# Mutating a nanobody against an immunity protein 63 domain

The target was an immunity protein 63 domain-containing protein from Bacillota.

Target sequence: MNYLSLEQIKAKVFDLAKRINAPVIFMPTFGINKDSAQPEIRVDESRYHYVIIERGQELQHKITKDLNELLYWTFEDITFSMASDFELKNRNAEQDFRRILFDKQLKLLSLINEEFSLKRKKTIEKILGNNPFNDNKNLKK

Starting nanobody, numbered sequentially: QVQLVESGGALVQPGGSLRLSCAASGFRVRFKSSRWYRQAPGKEREWVAGMSKFGVSKSYEDSVKGRFTISRDDARNTVYLQMNSLKPEDTAVYYCNVLRRVEYWGQGTQVTVSS

Co-folded model of the target and the binder:
Amino acid sequence: MNYLSLEQIKAKVFDLAKRINAPVIFMPTFGINKDSAQPEIRVDESRYHYVIIERGQELQHKITKDLNELLYWTFEDITFSMASDFELKNRNAEQDFRRILFDKQLKLLSLINEEFSLKRKKTIEKILGNNPFNDNKNLKK
Amino acid sequence: QVQLVESGGALVQPGGSLRLSCAASGFRVRFKSSRWYRQAPGKEREWVAGMSKFGVSKSYEDSVKGRFTISRDDARNTVYLQMNSLKPEDTAVYYCNVLRRVEYWGQGTQVTVSS
């Protein structure tokens, strides 16, 4: 199996990011961790690594041989950031903010890869199963 | 552990100014969306201002535009709300809110605008 080099992954991520006009500041780092909770992508001999470190603590370290899985983790984070920014600019005070946020994230992911949008939709359904939308202004938890 | 602590609430005369602080621990506010809410006695909690991660965008509720400014000091890991030209209608408990993947709330700080 031929793995992409770090430079090839970087080029792929930026190419896909163009499709959704993702801000550069929302991108992961490549091979350099800033200890900032910004995701870092690493490549070793046979694996792709997705690493989140904040204040010296490794919060997350996911590993895969599957490029699409790495790209999903990457763009799920990028599109979450973009959707959060979009919701803030288009806030509807009469409803749960997650309605605008989740809808925007799914639309952005579908522009990258429809399977990514479907995968995120299933996760959102689980989230909403545990924490349904609540449009009541007095329940801010 | 994530914690948000508001401070700076006080009694102030109409036309006065205050700066509220929200000191965060357990994460870096630069990389999260930050919001301020307020709740007046007998009213529902309402959103006041928000700032996206990295400060890319700022947004304000119409009644505070031009008077309130949300900002951040990354070195102190603190979010601010600068409130100018205060009115009696701004009297409320002000809450800091941060969105990581779920919302985190502070306990609030009381602002009273009264002559």
């Amino acid at each position: 199996m031929n793995y992409l080099s770090l430079e090839q992954i970087k080029a792929k991520v930026f190419d896909l990011a163009k499709r959704i006009n993702a801000p550069v500041i929302f991108m992961p780092t490549f091979g350099i961790n800033k200890d900032s909770a910004q995701p870092e992508i690493r490549v070793d001999e046979s694996r792709y690594h997705y690493v989140i470190i904040e204040r010296g603590q490794e919060l997350q370290h996911k590993i895969t041989k599957d490029l699409n899985e790495l790209l999903y983790w990457t763009f799920e984070d990028i599109t979450f950031s973009m959707a959060s920014d979009f919701e803030l600019k288009n806030r509807n005070a009469e409803q749960d903010f997650r309605r605008i946020l989740f809808d925007k994230q799914l639309k952005l992911l579908s522009l990258i890869n429809e399977e990514f949008s479907l995968k995120r939709k299933k996760t959102i359904e689980k989230i909403l199963g545990n924490n349904p939308f609540n449009d009541n202004k007095n329940l801010k938890k | 552990q994530v914690q948000l602590v508001e401070s700076g609430g006080a009694l102030v005369q109409p036309g006065g100014s205050l700066r509220l602080s929200c000191a965060a621990s357990g994460f870096r506010v630069r990389f999260k969306s930050s919001r301020w809410y307020r709740q007046a006695p007998g009213k529902e909690r309402e959103w006041v201002a928000g700032m996206s991660k990295f400060g890319v965008s700022k947004s304000y509720e119409d009644s505070v535009k031009g008077r309130f400014t949300i900002s951040r000091d990354d070195a102190r890991n603190t979010v601010y709300l600068q409130m100018n030209s205060l009115k009696p209608e701004d009297t409320a408990v002000y809450y800091c809110n941060v969105l990581r993947r779920v919302e985190y709330w502070g306990q609030g700080t009381q602002v009273t605008v009264s002559s």

Every structure and binding outcome here is a prediction, with no experimental measurement behind it.

## 1. Gly50Thr/Ser59Asp

Placed in the starting template, Gly50Thr/Ser59Asp was predicted to be very unfavorable to binding. In the nanobody's CDR2, Gly50 had grazed target Leu88, while Ser59 had packed against that leucine and hydrogen-bonded to its backbone. Added bulk or charge may have been unwelcome there, but no reliable pose emerged to show it.

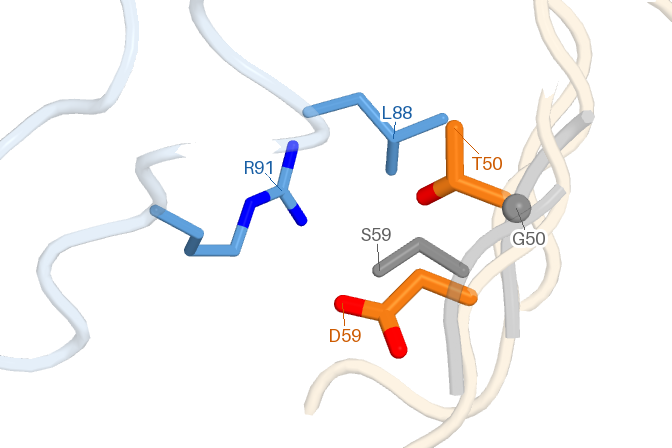
Gly50Thr/Ser59Asp near target Leu88 and Arg91, with old side chains gray, new ones orange and target residues blue. The close-ups each come from a single predicted structure, whose polar contacts are dashed; the text goes by what most predictions agree on, which may be fewer bonds.

## 2. Phe31Ser/Phe54Ser

With Phe31Ser/Phe54Ser, predicted binding worsened sharply. Phe31 in CDR1 had rested on target Ser36, and Phe54 in CDR2 on the hydrophobic target pair Ile25 and Phe26. Ser31 held no steady contact, Ser54 only brushed Ile25, and the pose shifted. Small polar groups probably could not replace the rings' packing.

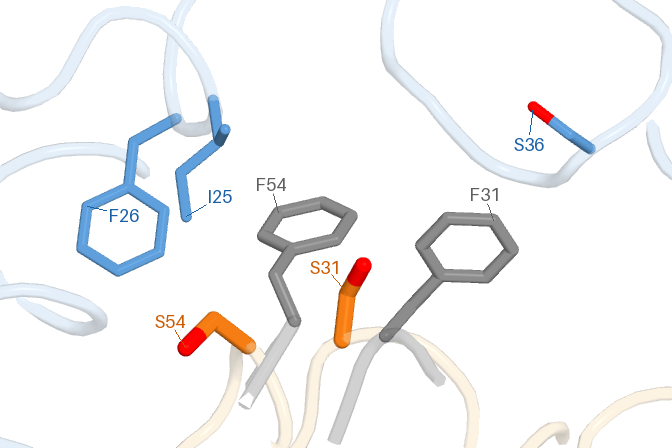
Phe31Ser/Phe54Ser beside target Ile25, Phe26 and Ser36.

## 3. Ser33Leu/Ser57Tyr

For Ser33Leu/Ser57Tyr, computed affinity went down. Leu33 in CDR1 gained packing on target Phe80 and Ser84. Tyr57 in CDR2 lay against target Asp85 and Lys89 but gave up the serine's hydrogen bond to Asp85. The nanobody's Arg100 also lost its salt bridge to target Glu54. Extra packing was apparently not enough.

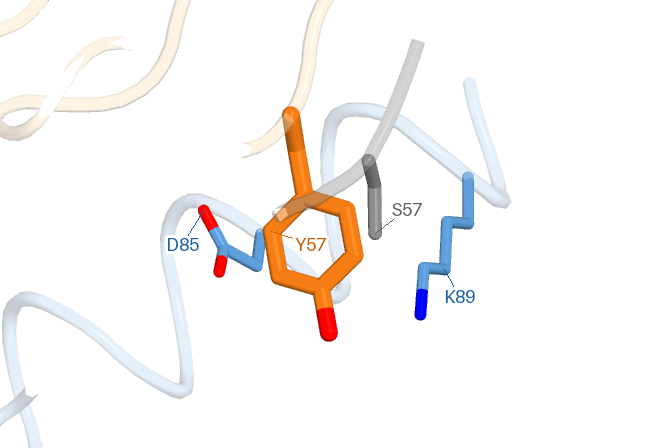
Ser57Tyr beside target Asp85 and Lys89.

## 4. Arg35Lys/Leu99Ile

Arg35Lys/Leu99Ile left predicted affinity far below the template's. Arg35 in CDR1 had formed a salt bridge with target Glu87, and Leu99 in CDR3 had leaned on target Phe97. Lysine is shorter and isoleucine branches earlier, so shape may have mattered, but the mutant had no dependable pose to inspect.

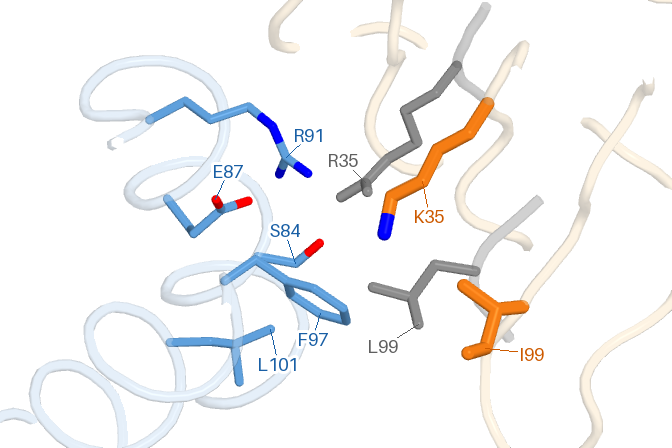
Arg35Lys/Leu99Ile near target Glu87, Arg91 and Phe97.

## 5. Arg28Ile/Ser57Tyr

Here was the story with Arg28Ile/Ser57Tyr: it was predicted to bind better, and it became the template. Arg28 in CDR1 had sat near target Arg55, positive against positive. Isoleucine removed that likely repulsion, kept the backbone hydrogen bond to target Glu54, and packed on Ser36, Glu54 and Arg55. The nanobody's Lys32 gained a salt bridge to Glu54, though its Arg35 lost the one to Glu87.

Tyr57 packed on target Leu88 and Lys89. Since it also appeared in mutant 3, Ile28 seemed the likelier contributor, although neither was tested alone.

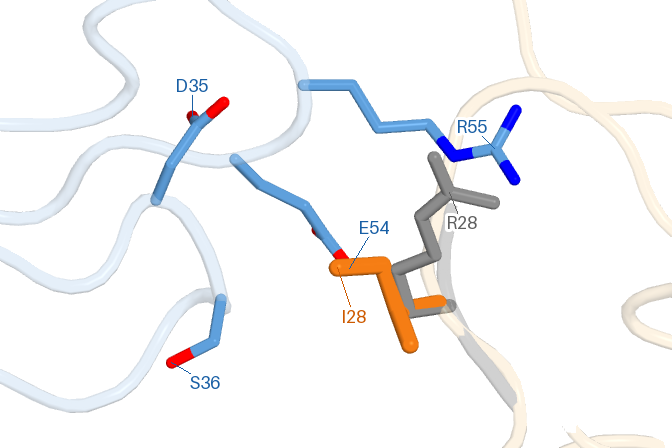
Arg28Ile among target Ser36, Glu54 and Arg55.

## 6. Gly50Ala/Arg101Asn

In the new template, Gly50Ala/Arg101Asn looked strongly unfavorable to modelled binding. Ala50, like glycine, hardly reached target Leu88. Arg101 in CDR3 had paired with target Glu76 and lain against Phe80, and the short, neutral asparagine did neither. The pose moved, and the nanobody's Ile28 and Lys32 lost their bonds to target Glu54.

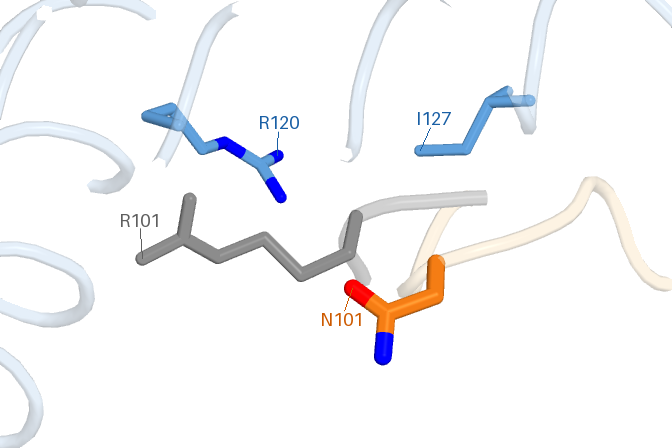
Arg101Asn near target Arg120 and Ile127, with the old binder laid onto the new pose.

## 7. Phe31Gln/Lys53Leu

Binding with Phe31Gln/Lys53Leu was predicted to worsen. Gln31 added hydrogen bonds to target Ser36 and the Gln38 backbone. Leu53 in CDR2 stayed on target Phe26 and made a backbone hydrogen bond to Asp85, but lacked the lysine's bond to Ser81. As the pose shifted, CDR3 lost its contacts with target Phe97 through Leu99 and Glu76 through Arg101, perhaps outweighing the gains.

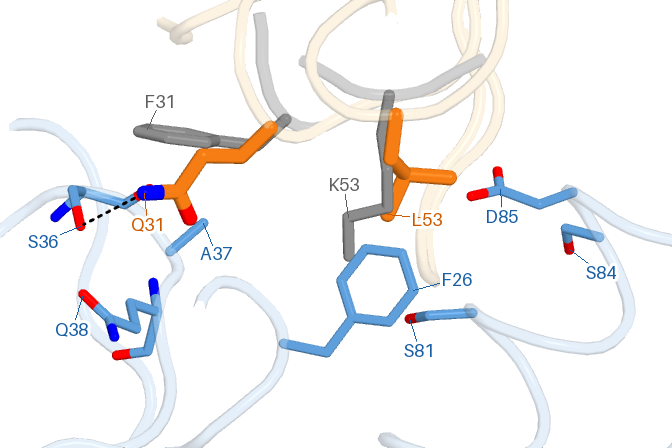
Phe31Gln/Lys53Leu near target Phe26, Ser36, Gln38, Ser81 and Asp85.

## 8. Phe31Asn/Arg101Tyr

Phe31Asn/Arg101Tyr sent computed affinity down. Asn31 traded ring packing for hydrogen bonds to the backbone of target Ser36 and Ala37. Tyr101 only skimmed target Glu76, losing the salt bridge and the Phe80 contact. Bulk without charge seemed a poor match for this acidic spot.

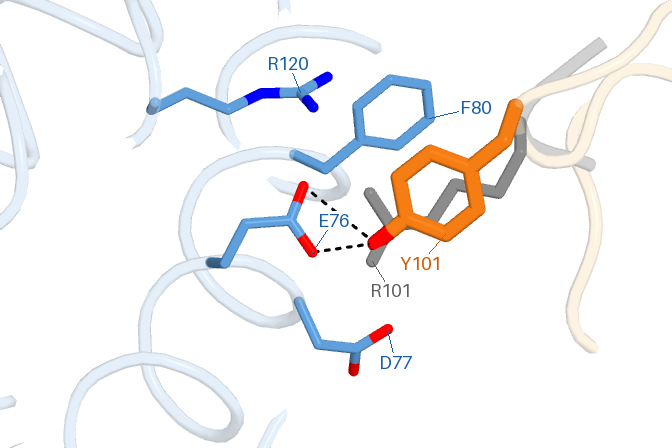
Arg101Tyr near target Glu76, Asp77, Phe80 and Arg120.

## 9. Phe31Thr/Gly50Met

The status of Phe31Thr/Gly50Met was a large drop in predicted affinity. Thr31 packed on target Ser36 and hydrogen-bonded to its backbone, while Met50 reached target Leu88. These contacts did not explain the loss, but the pose shifted, possibly to accommodate a side chain where glycine had none.

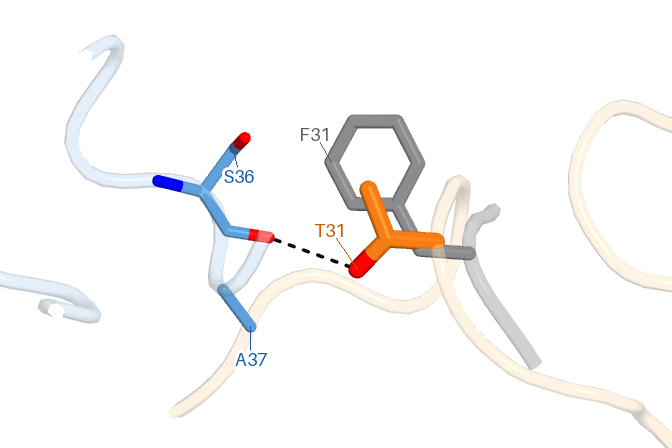
Phe31Thr beside target Ser36 and Ala37.

## 10. Val56Arg/Lys58Ile

As for Val56Arg/Lys58Ile, this CDR2 mutant was expected to bind better and took over as the template. Val56 had only grazed target Ile25. The longer arginine packed against target Pro23 and Phe26 and formed a salt bridge with Asp85, to which the nanobody's Ser52 also regained a hydrogen bond. Position 58 made no steady contact before or after, so Arg56 was the more plausible, though unisolated, cause.

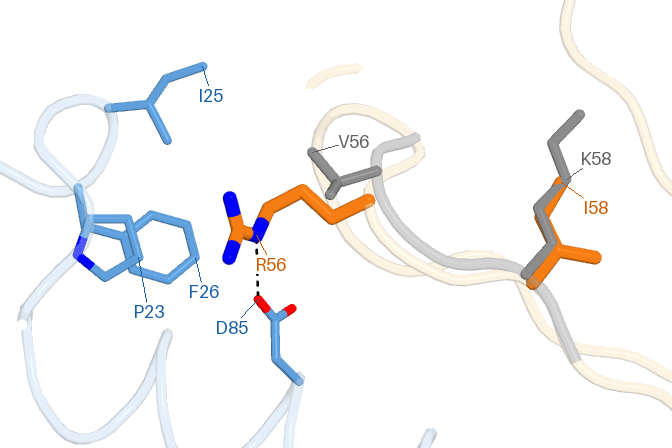
Val56Arg/Lys58Ile with target Pro23, Ile25, Phe26 and Asp85.

## 11. Gly50Ile/Leu99Thr

Adding Gly50Ile/Leu99Thr appeared unfavorable to predicted binding. Ile50 packed on target Leu88, but Thr99 had no lasting contact where leucine had touched target Phe80 and Phe97, and the pose changed. A short polar residue probably served that aromatic patch poorly.

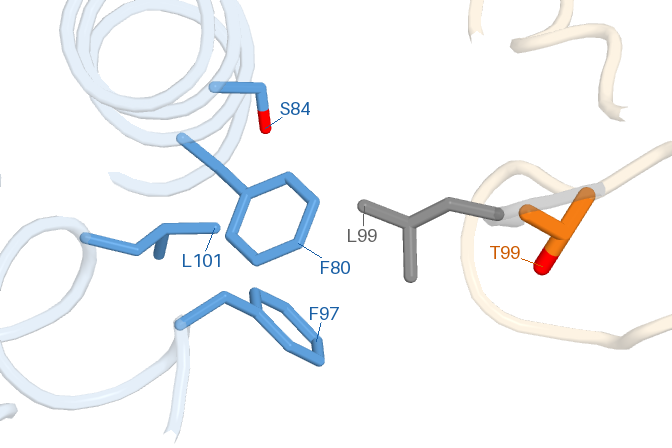
Leu99Thr near target Phe80, Phe97 and Leu101.

## 12. Ser52Leu/Arg101Lys

With Ser52Leu/Arg101Lys, modelled binding worsened greatly, and no trustworthy pose was found. Leucine lacked the hydroxyl that Ser52 had offered target Asp85. Lysine kept the charge, but not the broad guanidinium group with which Arg101 had bridged target Glu76 and Asp77. Either could have been responsible.

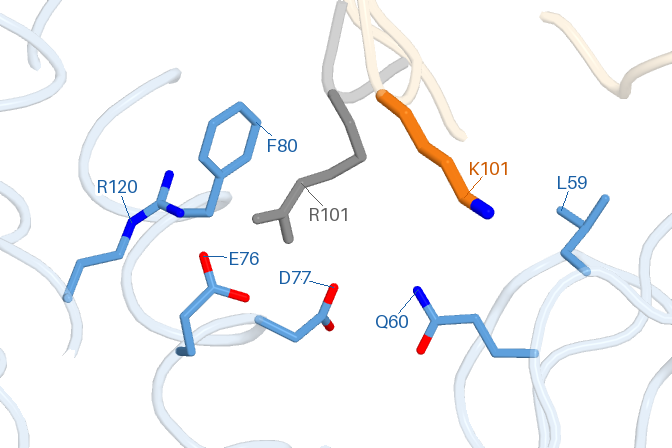
Arg101Lys near target Glu76, Asp77 and Phe80, with the mutant laid onto the earlier design's pose.

## 13. Ser52Thr/Tyr57Glu

For Ser52Thr/Tyr57Glu, computed affinity went up, making this the template. Thr52 preserved the hydrogen bond to target Asp85 and, with its extra methyl, added packing on Asp85 and Leu88. Glu57 kept tyrosine's contacts with target Asp85 and Lys89 and added Leu88. Its charge may have suited Lys89, though no salt bridge appeared. The nanobody's framework Trp47 also settled onto Leu88, suggesting a snugger fit around this helix.

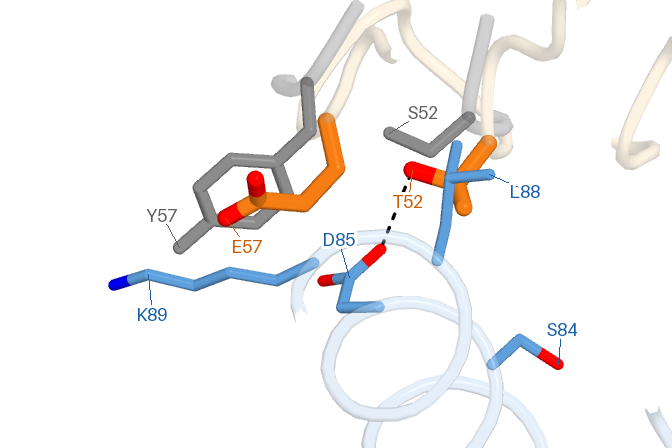
Ser52Thr/Tyr57Glu against target Asp85, Leu88 and Lys89.

## 14. Ile58Asn/Leu99Gln

Ile58Asn/Leu99Gln diminished predicted affinity relative to the template. Position 58 just brushed target Leu88 either way. Polar Gln99, however, left target Phe80 and scarcely met Phe97, and the nanobody's Glu103 lost Phe97 too. This again suggested that the patch favored leucine's hydrophobic shape.

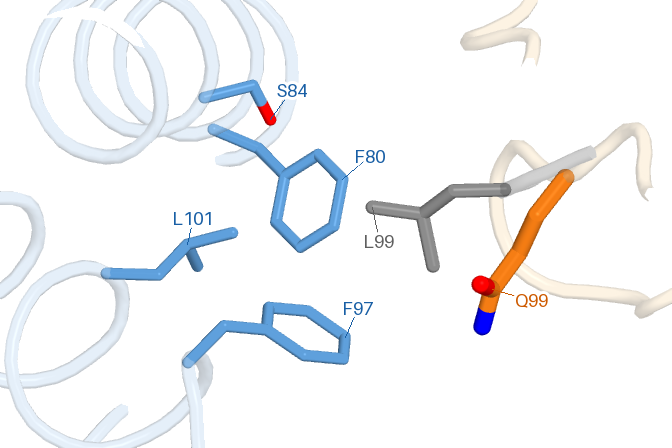
Leu99Gln near target Phe80, Phe97 and Leu101.

## 15. Ile28Ala/Arg101Tyr

The upshot for Ile28Ala/Arg101Tyr was weaker predicted binding. Ala28 retained the backbone hydrogen bond to target Glu54 but shed isoleucine's packing, and the nanobody's Lys32 lost its salt bridge. Tyr101 gave up the salt bridges to target Glu76 and Asp77 and the contact with Phe80. Both losses may have counted.

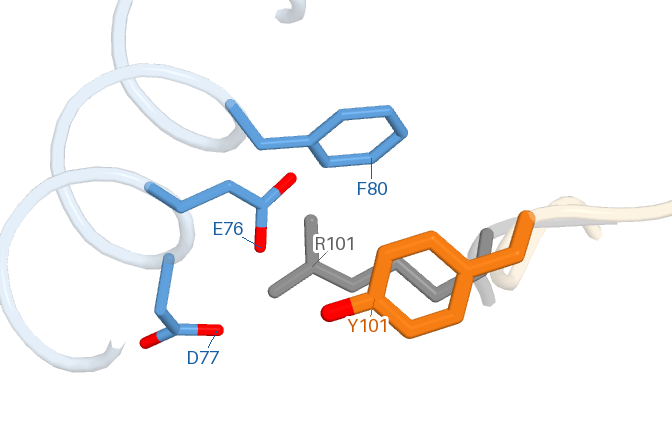
Arg101Tyr near target Glu76, Asp77 and Phe80.

## The best design

Mutant 13 was the best overall, with a confidently modelled interface and far better predicted binding than the start. It carried Arg28Ile/Ser52Thr/Val56Arg/Ser57Glu/Lys58Ile.

Final sequence: QVQLVESGGALVQPGGSLRLSCAASGFIVRFKSSRWYRQAPGKEREWVAGMTKFGREISYEDSVKGRFTISRDDARNTVYLQMNSLKPEDTAVYYCNVLRRVEYWGQGTQVTVSS

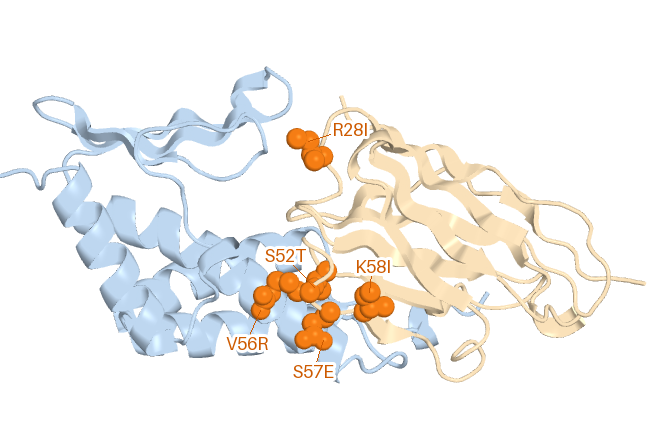
The whole final complex, with the target pale blue, the binder pale orange and side chains that differ from the start as orange spheres.

## What this target wants

Mutations came in pairs, so preferences at single positions are inferred. In CDR1, the predictions favored a sizeable hydrophobic residue at 28 against target Glu54 and Arg55, Phe31 on Ser36, and Lys32 paired with Glu54.

In CDR2, they favored a small hydroxyl-bearing residue at 52 and arginine at 56, both engaging target Asp85. Lys53 bonded to target Ser81, aromatic Phe54 covered Ile25 and Phe26, and Glu57 and Ser59 lay along Leu88. In CDR3, they favored Leu99 on target Phe80 and Phe97, and Arg101 between Glu76 and Asp77.

The predictions argued against enlarging Gly50, putting polar residues at 31 or 99, or replacing Arg101, even with lysine. New local contacts were often not enough, and every mutant whose pose shifted was predicted to bind worse.